Researcher: What is the target, and where does the binder sit?

Modeller: It is STN1 from a flowering plant, a subunit of the telomere-associated CST complex. The site is mostly a helical surface near its C-terminus. All structures and binding changes here are computed by a model, not measured.

Researcher: The target sequence is MAVHVKLLAADLLSLAVHYTSRPPSFTRKGKPVSRAEAVGVVVSRERKDKYLSFLVDDGSGCIPCILWLNHQSDRERDLGVAAEMAREEAAAVQLGKLVRVRGRITAYRGVVQITVGDVVVERDPNSEVLHWLDCVRLAKFCYDPPP

The starting minibinder, 68 residues long, is MSNPERAMKLLKFLVKNLSKEIPEELVEKFEKFLEKIDESGFNLSPEDYAEGIEIFQALRRAILAARQ

Structure prediction before any mutation:
Amino acid sequence: MAVHVKLLAADLLSLAVHYTSRPPSFTRKGKPVSRAEAVGVVVSRERKDKYLSFLVDDGSGCIPCILWLNHQSDRERDLGVAAEMAREEAAAVQLGKLVRVRGRITAYRGVVQITVGDVVVERDPNSEVLHWLDCVRLAKFCYDPPP
Amino acid sequence: MSNPERAMKLLKFLVKNLSKEIPEELVEKFEKFLEKIDESGFNLSPEDYAEGIEIFQALRRAILAARQ
Repeated sequence: MAVHVKLLAADLLSLAVHYTSRPPSFTRKGKPVSRAEAVGVVVSRERKDKYLSFLVDDGSGCIPCILWLNHQSDRERDLGVAAEMAREEAAAVQLGKLVRVRGRITAYRGVVQITVGDVVVERDPNSEVLHWLDCVRLAKFCYDPPP
Repeated sequence: MSNPERAMKLLKFLVKNLSKEIPEELVEKFEKFLEKIDESGFNLSPEDYAEGIEIFQALRRAILAARQ
């Protein structure tokens, strides 16, 4: 299982994007990052046939998230279970819900976003506070070496 | 340890380690609020709870401003 960095939305949105690779890659202060975890309130959502787009507000900013609903990755597989799981996740992601999102860091039209691998509704509002504080702690003591 | 207790412990740790980046008056307000919590055992009135939210939001803003 790949490690997801815990960064605030403001920090995710300010990642350096490197278009020298396909797909683009991302760095924070020169270190590569590829997967992120965010916790915040859903403040915007738009459901389309193939995806759910939503914004997660963690108090530092709003990070765009995209959840693909038709998981026919590779035309050789029919993953009806994966598509049904994605639709159940999309149904749970409603305005005002506190959610935890984990997925790949991607860029769309020059804007950093999370391509959702999984999303859950957090029932304990203290999870938002804990995640926020963890993001600050990890950035200062783990991700960004001390001066 | 409950989630509110874990969050408070982590916040105490961060305020201590970031105190030079946070306005002194806000650190003092937070410390006084912590004394109130210790006395009440986390059994806060609605007014105290509202105060705690305001202090936390001010701390978040100060931390974000210091980082940007």

How do they meet?

Modeller: Binder helix 1 runs along the target from Asp124 to Phe141, crossing Leu130, Leu133 and Val136. Helix 3 covers the target's Val129 and Trp132, and its Arg67 forms a salt bridge with target Asp11. Each step is compared with the parent, the best design so far.

Researcher: What is the predicted effect of L14M on binding?

Modeller: Strongly negative. In helix 1, Leu14 rests against the target's Leu133, Val136 and Arg137. With methionine, no reliable complex emerges. A longer, more flexible chain may fit this patch less snugly than branched leucine.

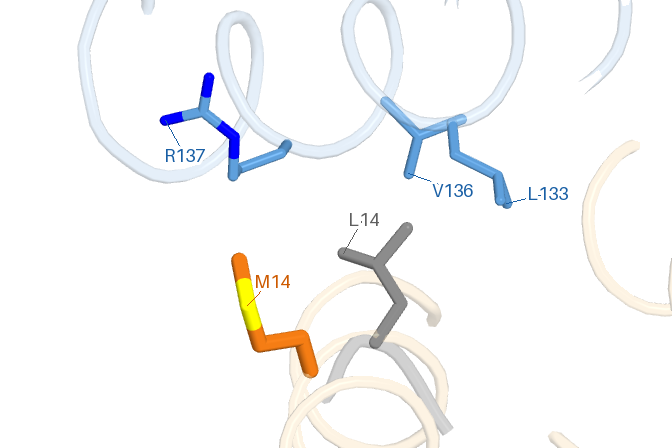
L14M overlaid on the parent's pose near target Leu133, Val136 and Arg137, with the old side chain gray, the new one orange and target residues blue. In every panel, a dashed line is a polar contact in that particular model; the text counts only contacts that most of the models share.

Researcher: What is the expected outcome of N3D/L18W?

Modeller: Likely much weaker binding, with no dependable pose. In the parent's helix 1, Asn3 hydrogen-bonds to target Asp124 and Leu18 touches target Lys140. Aspartate could repel Asp124 and tryptophan could be too bulky, but their effects cannot be separated.

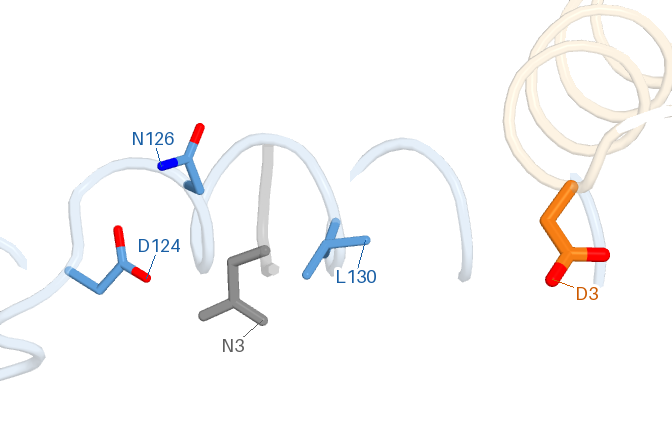
N3D overlaid on the parent's pose, with target Asp124, Asn126 and Leu130.

Researcher: If we swap in R60N, does the binder hold on differently?

Modeller: Yes, it is predicted to lose its hold badly. Arg60, in helix 3, lies against target Trp132 and hydrogen-bonds to the backbone of target Asp58. Asparagine is short and uncharged, probably a poor partner for that ring, and the binding mode becomes uncertain.

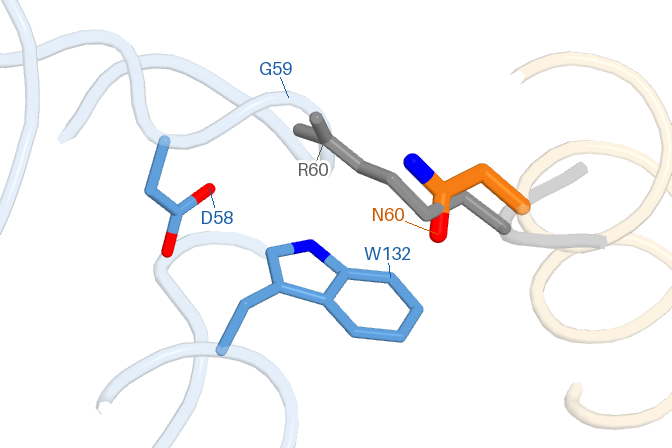
R60N overlaid on the parent's pose, with target Asp58, Gly59 and Trp132.

Researcher: True or false: L10M would outperform the parent.

Modeller: False, it is predicted to fall far behind. Leu10, in helix 1, nestles among the target's Leu133, Asp134 and Arg137. Methionine yields no trustworthy pose, suggesting that shape matters here as well as hydrophobicity.

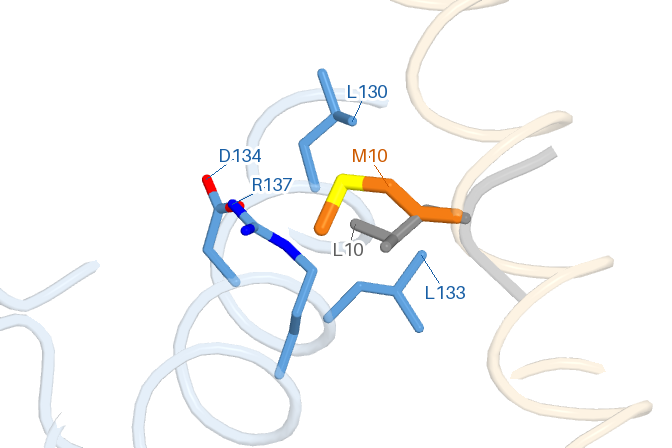
L10M beside target Leu130, Leu133, Asp134 and Arg137.

Researcher: Does P4A reduce binding?

Modeller: No, it greatly increases predicted binding, and this becomes the parent. Pro4 leans on target Asn126, whereas alanine only grazes it, so contacts do not explain the gain. Alanine restores a backbone NH and may let the start of helix 1 settle more favorably.

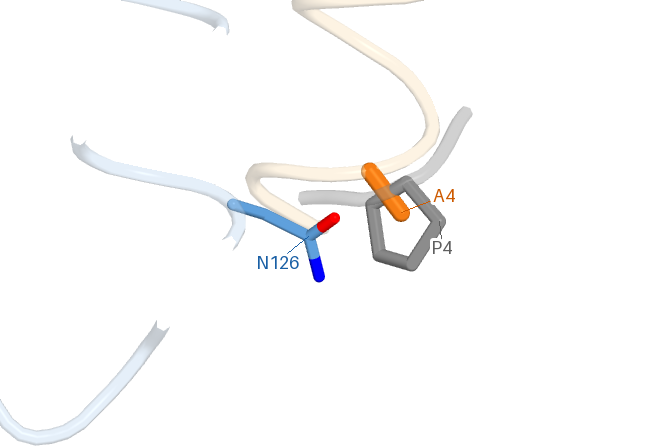
P4A beside target Asn126.

Researcher: What effect does L64I have?

Modeller: A large negative one, in the prediction. Both side chains touch target Trp132 from helix 3, so the contacts offer no explanation. Isoleucine branches closer to the backbone, which may suit the helix or the ring less well.

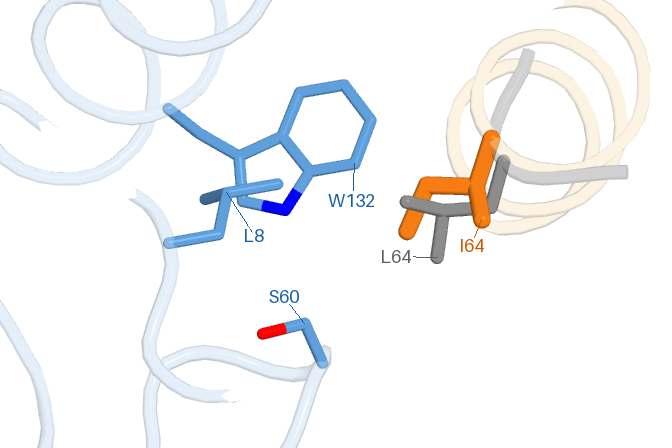
L64I with target Leu8, Ser60 and Trp132.

Researcher: What should we expect from L18F?

Modeller: Likely improved binding, and it is carried forward. Leu18 reaches only target Lys140, while phenylalanine also reaches Val136, plausibly covering more hydrophobic surface. Elsewhere, binder Ala7 gains contact with target Val129, and binder Phe13 loses target Arg137.

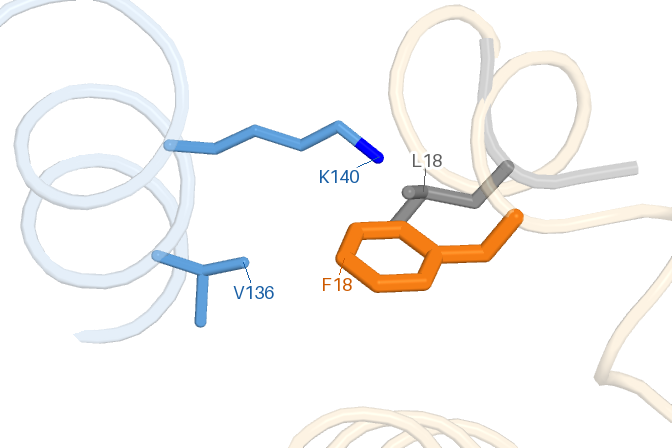
L18F with target Val136 and Lys140.

Researcher: Does R6F/N17L change the binder's grip?

Modeller: Yes, the modelled grip is much weaker. In helix 1, Phe6 touches target Leu130 as arginine does. Leu17 stays against target Lys140 and Phe141 but cannot make Asn17's hydrogen bond to Lys140. Binder Leu14 also loses target Arg137, Phe18 loses Lys140, and Arg60 loses its bond to Asp58. The disturbance is widespread, and neither mutation can be singled out.

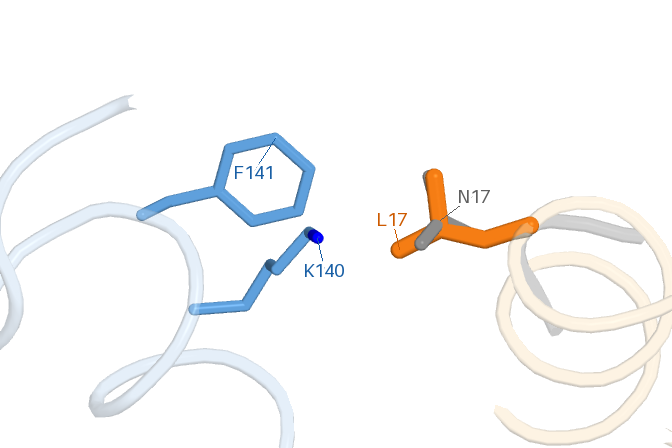
N17L with target Lys140 and Phe141.

Researcher: True or false: I63L would beat the parent.

Modeller: False, it is expected to underperform. From helix 3, Ile63 spans the target's Trp132 and Val136. Leucine keeps only Trp132, so isoleucine's branching seems better placed to cover both.

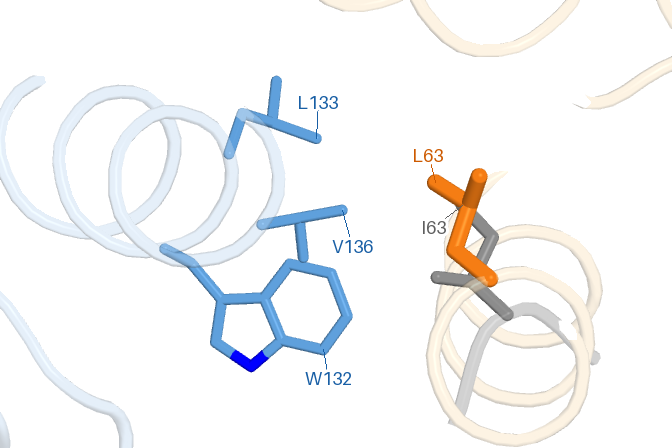
I63L with target Trp132, Leu133 and Val136.

Researcher: Does R60V weaken binding?

Modeller: Yes, sharply, according to the model. Valine still touches target Trp132 but loses the bond to Asp58's backbone. Binder Leu64 picks up target Leu8, while binder Ala7 leaves target Val129. Together with the asparagine result, this suggests a need for length, positive charge or both.

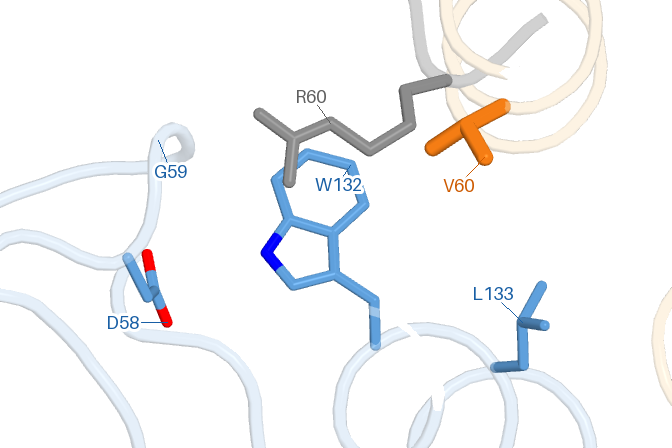
R60V with target Asp58, Gly59, Trp132 and Leu133.

Researcher: What is the effect of F18P?

Modeller: Predicted to be strongly negative, with no convincing complex. It removes the ring lying against target Val136 and Lys140, and proline probably distorts this part of helix 1 too.

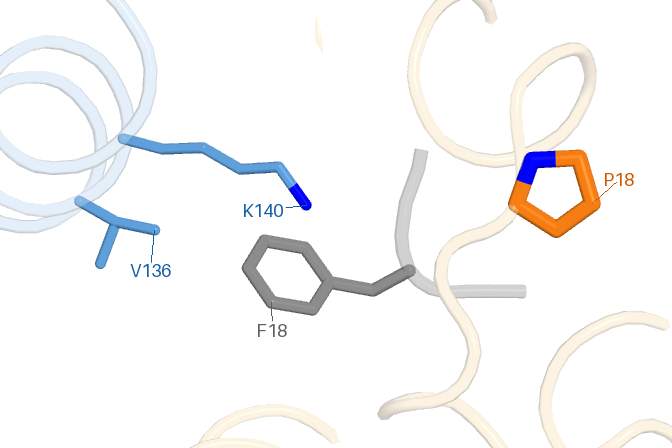
F18P overlaid on the parent's pose, with target Val136 and Lys140.

Researcher: How is R6K expected to compare with the parent?

Modeller: Likely comparable, so Arg6 stays. Both residues lie against target Leu130, presumably through their aliphatic stems, and both carry a positive charge.

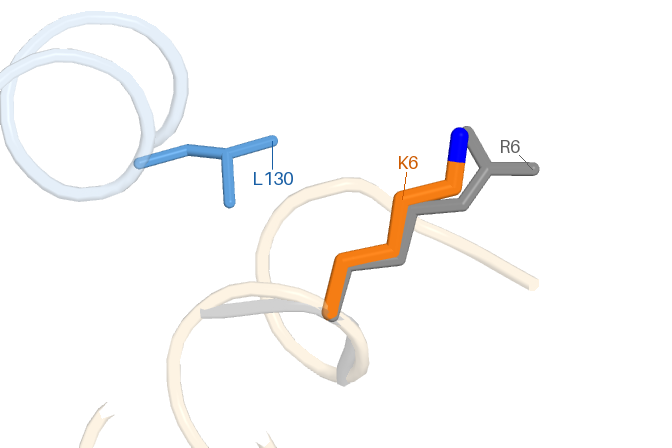
R6K beside target Leu130.

Researcher: With R6Y/L14A, does the binder hold on any differently?

Modeller: Yes, its predicted hold is far poorer, and its placement is unreliable. Tyrosine replaces the arginine at target Leu130, while alanine cuts back the side chain meeting target Leu133, Val136 and Arg137. A gap there is a plausible cause, though this pair cannot establish it.

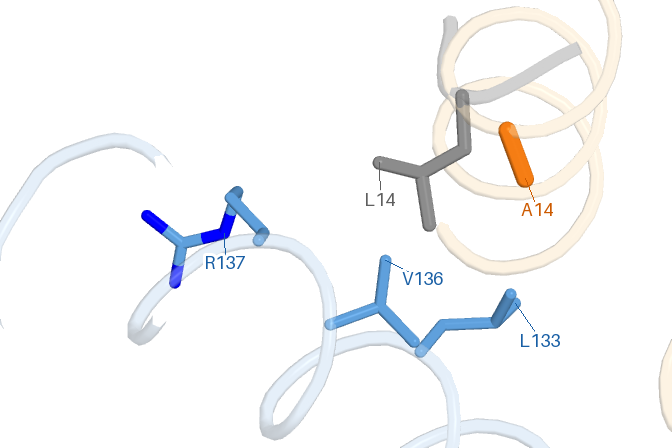
L14A with target Leu133, Val136 and Arg137.

Researcher: True or false: F42N/R60K would outperform the parent.

Modeller: True, in the prediction, and it becomes the parent. Binder position 42 sits in a loop, with no lasting target contact before or after. Lys60 stays on target Trp132 without the bond to Asp58, so that bond appears dispensable. A long, positive side chain may be what suits the ring, but the gain cannot be assigned to either mutation alone.

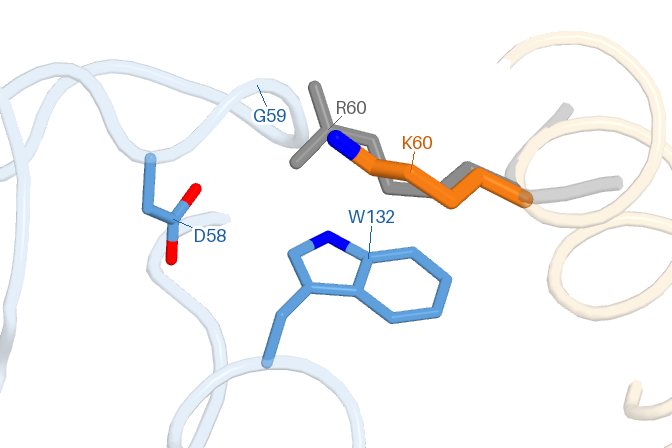
R60K with target Asp58, Gly59 and Trp132.

Researcher: Does R6K reduce binding in this parent?

Modeller: No, predicted binding holds about level, and Arg6 is retained. Lysine again keeps the contact with target Leu130, so the two look interchangeable here.

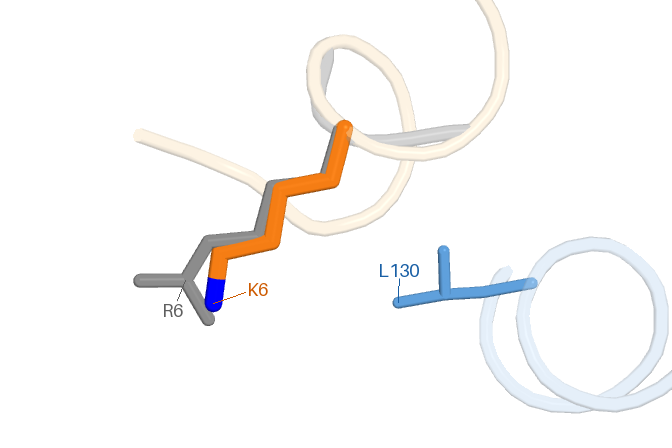
R6K next to target Leu130.

Researcher: What is the predicted effect of N17A/E24K?

Modeller: Neutral, so the parent stays. Ala17 keeps target Phe141 but loses both the contact and the hydrogen bond with Lys140. Binder position 24, in helix 2, has no persistent target contact either way. The bond to Lys140 seems optional, unless Lys24 compensates indirectly.

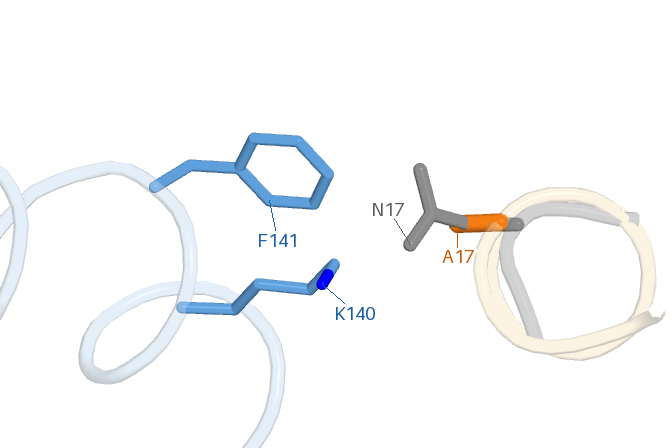
N17A with target Lys140 and Phe141.

Researcher: Which design is best overall?

Modeller: The one carrying P4A/L18F/F42N/R60K. It is predicted to bind far better than the start, with a confidently modelled interface. Its sequence is MSNAERAMKLLKFLVKNFSKEIPEELVEKFEKFLEKIDESGNNLSPEDYAEGIEIFQALKRAILAARQ

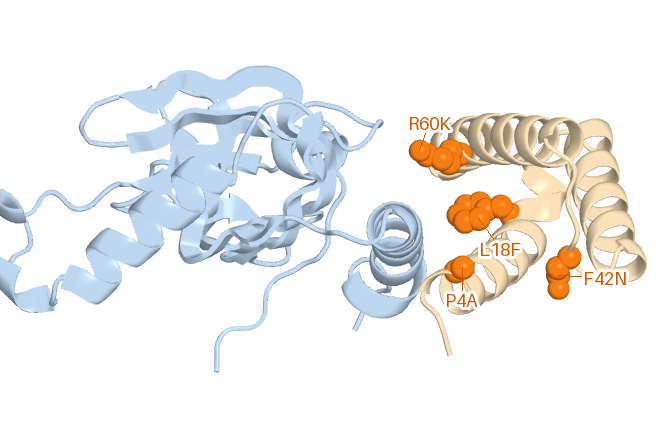
The final complex, with the target pale blue, the binder pale orange and side chains that differ from the start as orange spheres.

Researcher: What does this target want from a binder?

Modeller: The predictions favor closely fitted hydrophobic side chains around its Trp132, Leu133 and Val136. On binder helix 1, that means Leu10, Leu14 and Phe18, with alanine preferred to proline at position 4. On helix 3, it means Ile63 and Leu64, plus a long, positive residue at 60. Lysine serves there in the best design, alongside Asn42 in the loop.

Around this core, binder position 6 accepts arginine or lysine, and position 17 appears to tolerate alanine. Binder Asn3 keeps its hydrogen bond to target Asp124, and Arg67 its salt bridge to target Asp11 despite the like charge of target Arg28 nearby, though neither is tested alone.

The predictions argue against methionine at binder positions 10 or 14, proline at 18, short uncharged residues at 60, and exchanging leucine and isoleucine at 63 or 64. Aromatics at 6, aspartate at 3, alanine at 14, leucine at 17 and tryptophan at 18 fare poorly only in pairs, so their individual costs remain uncertain.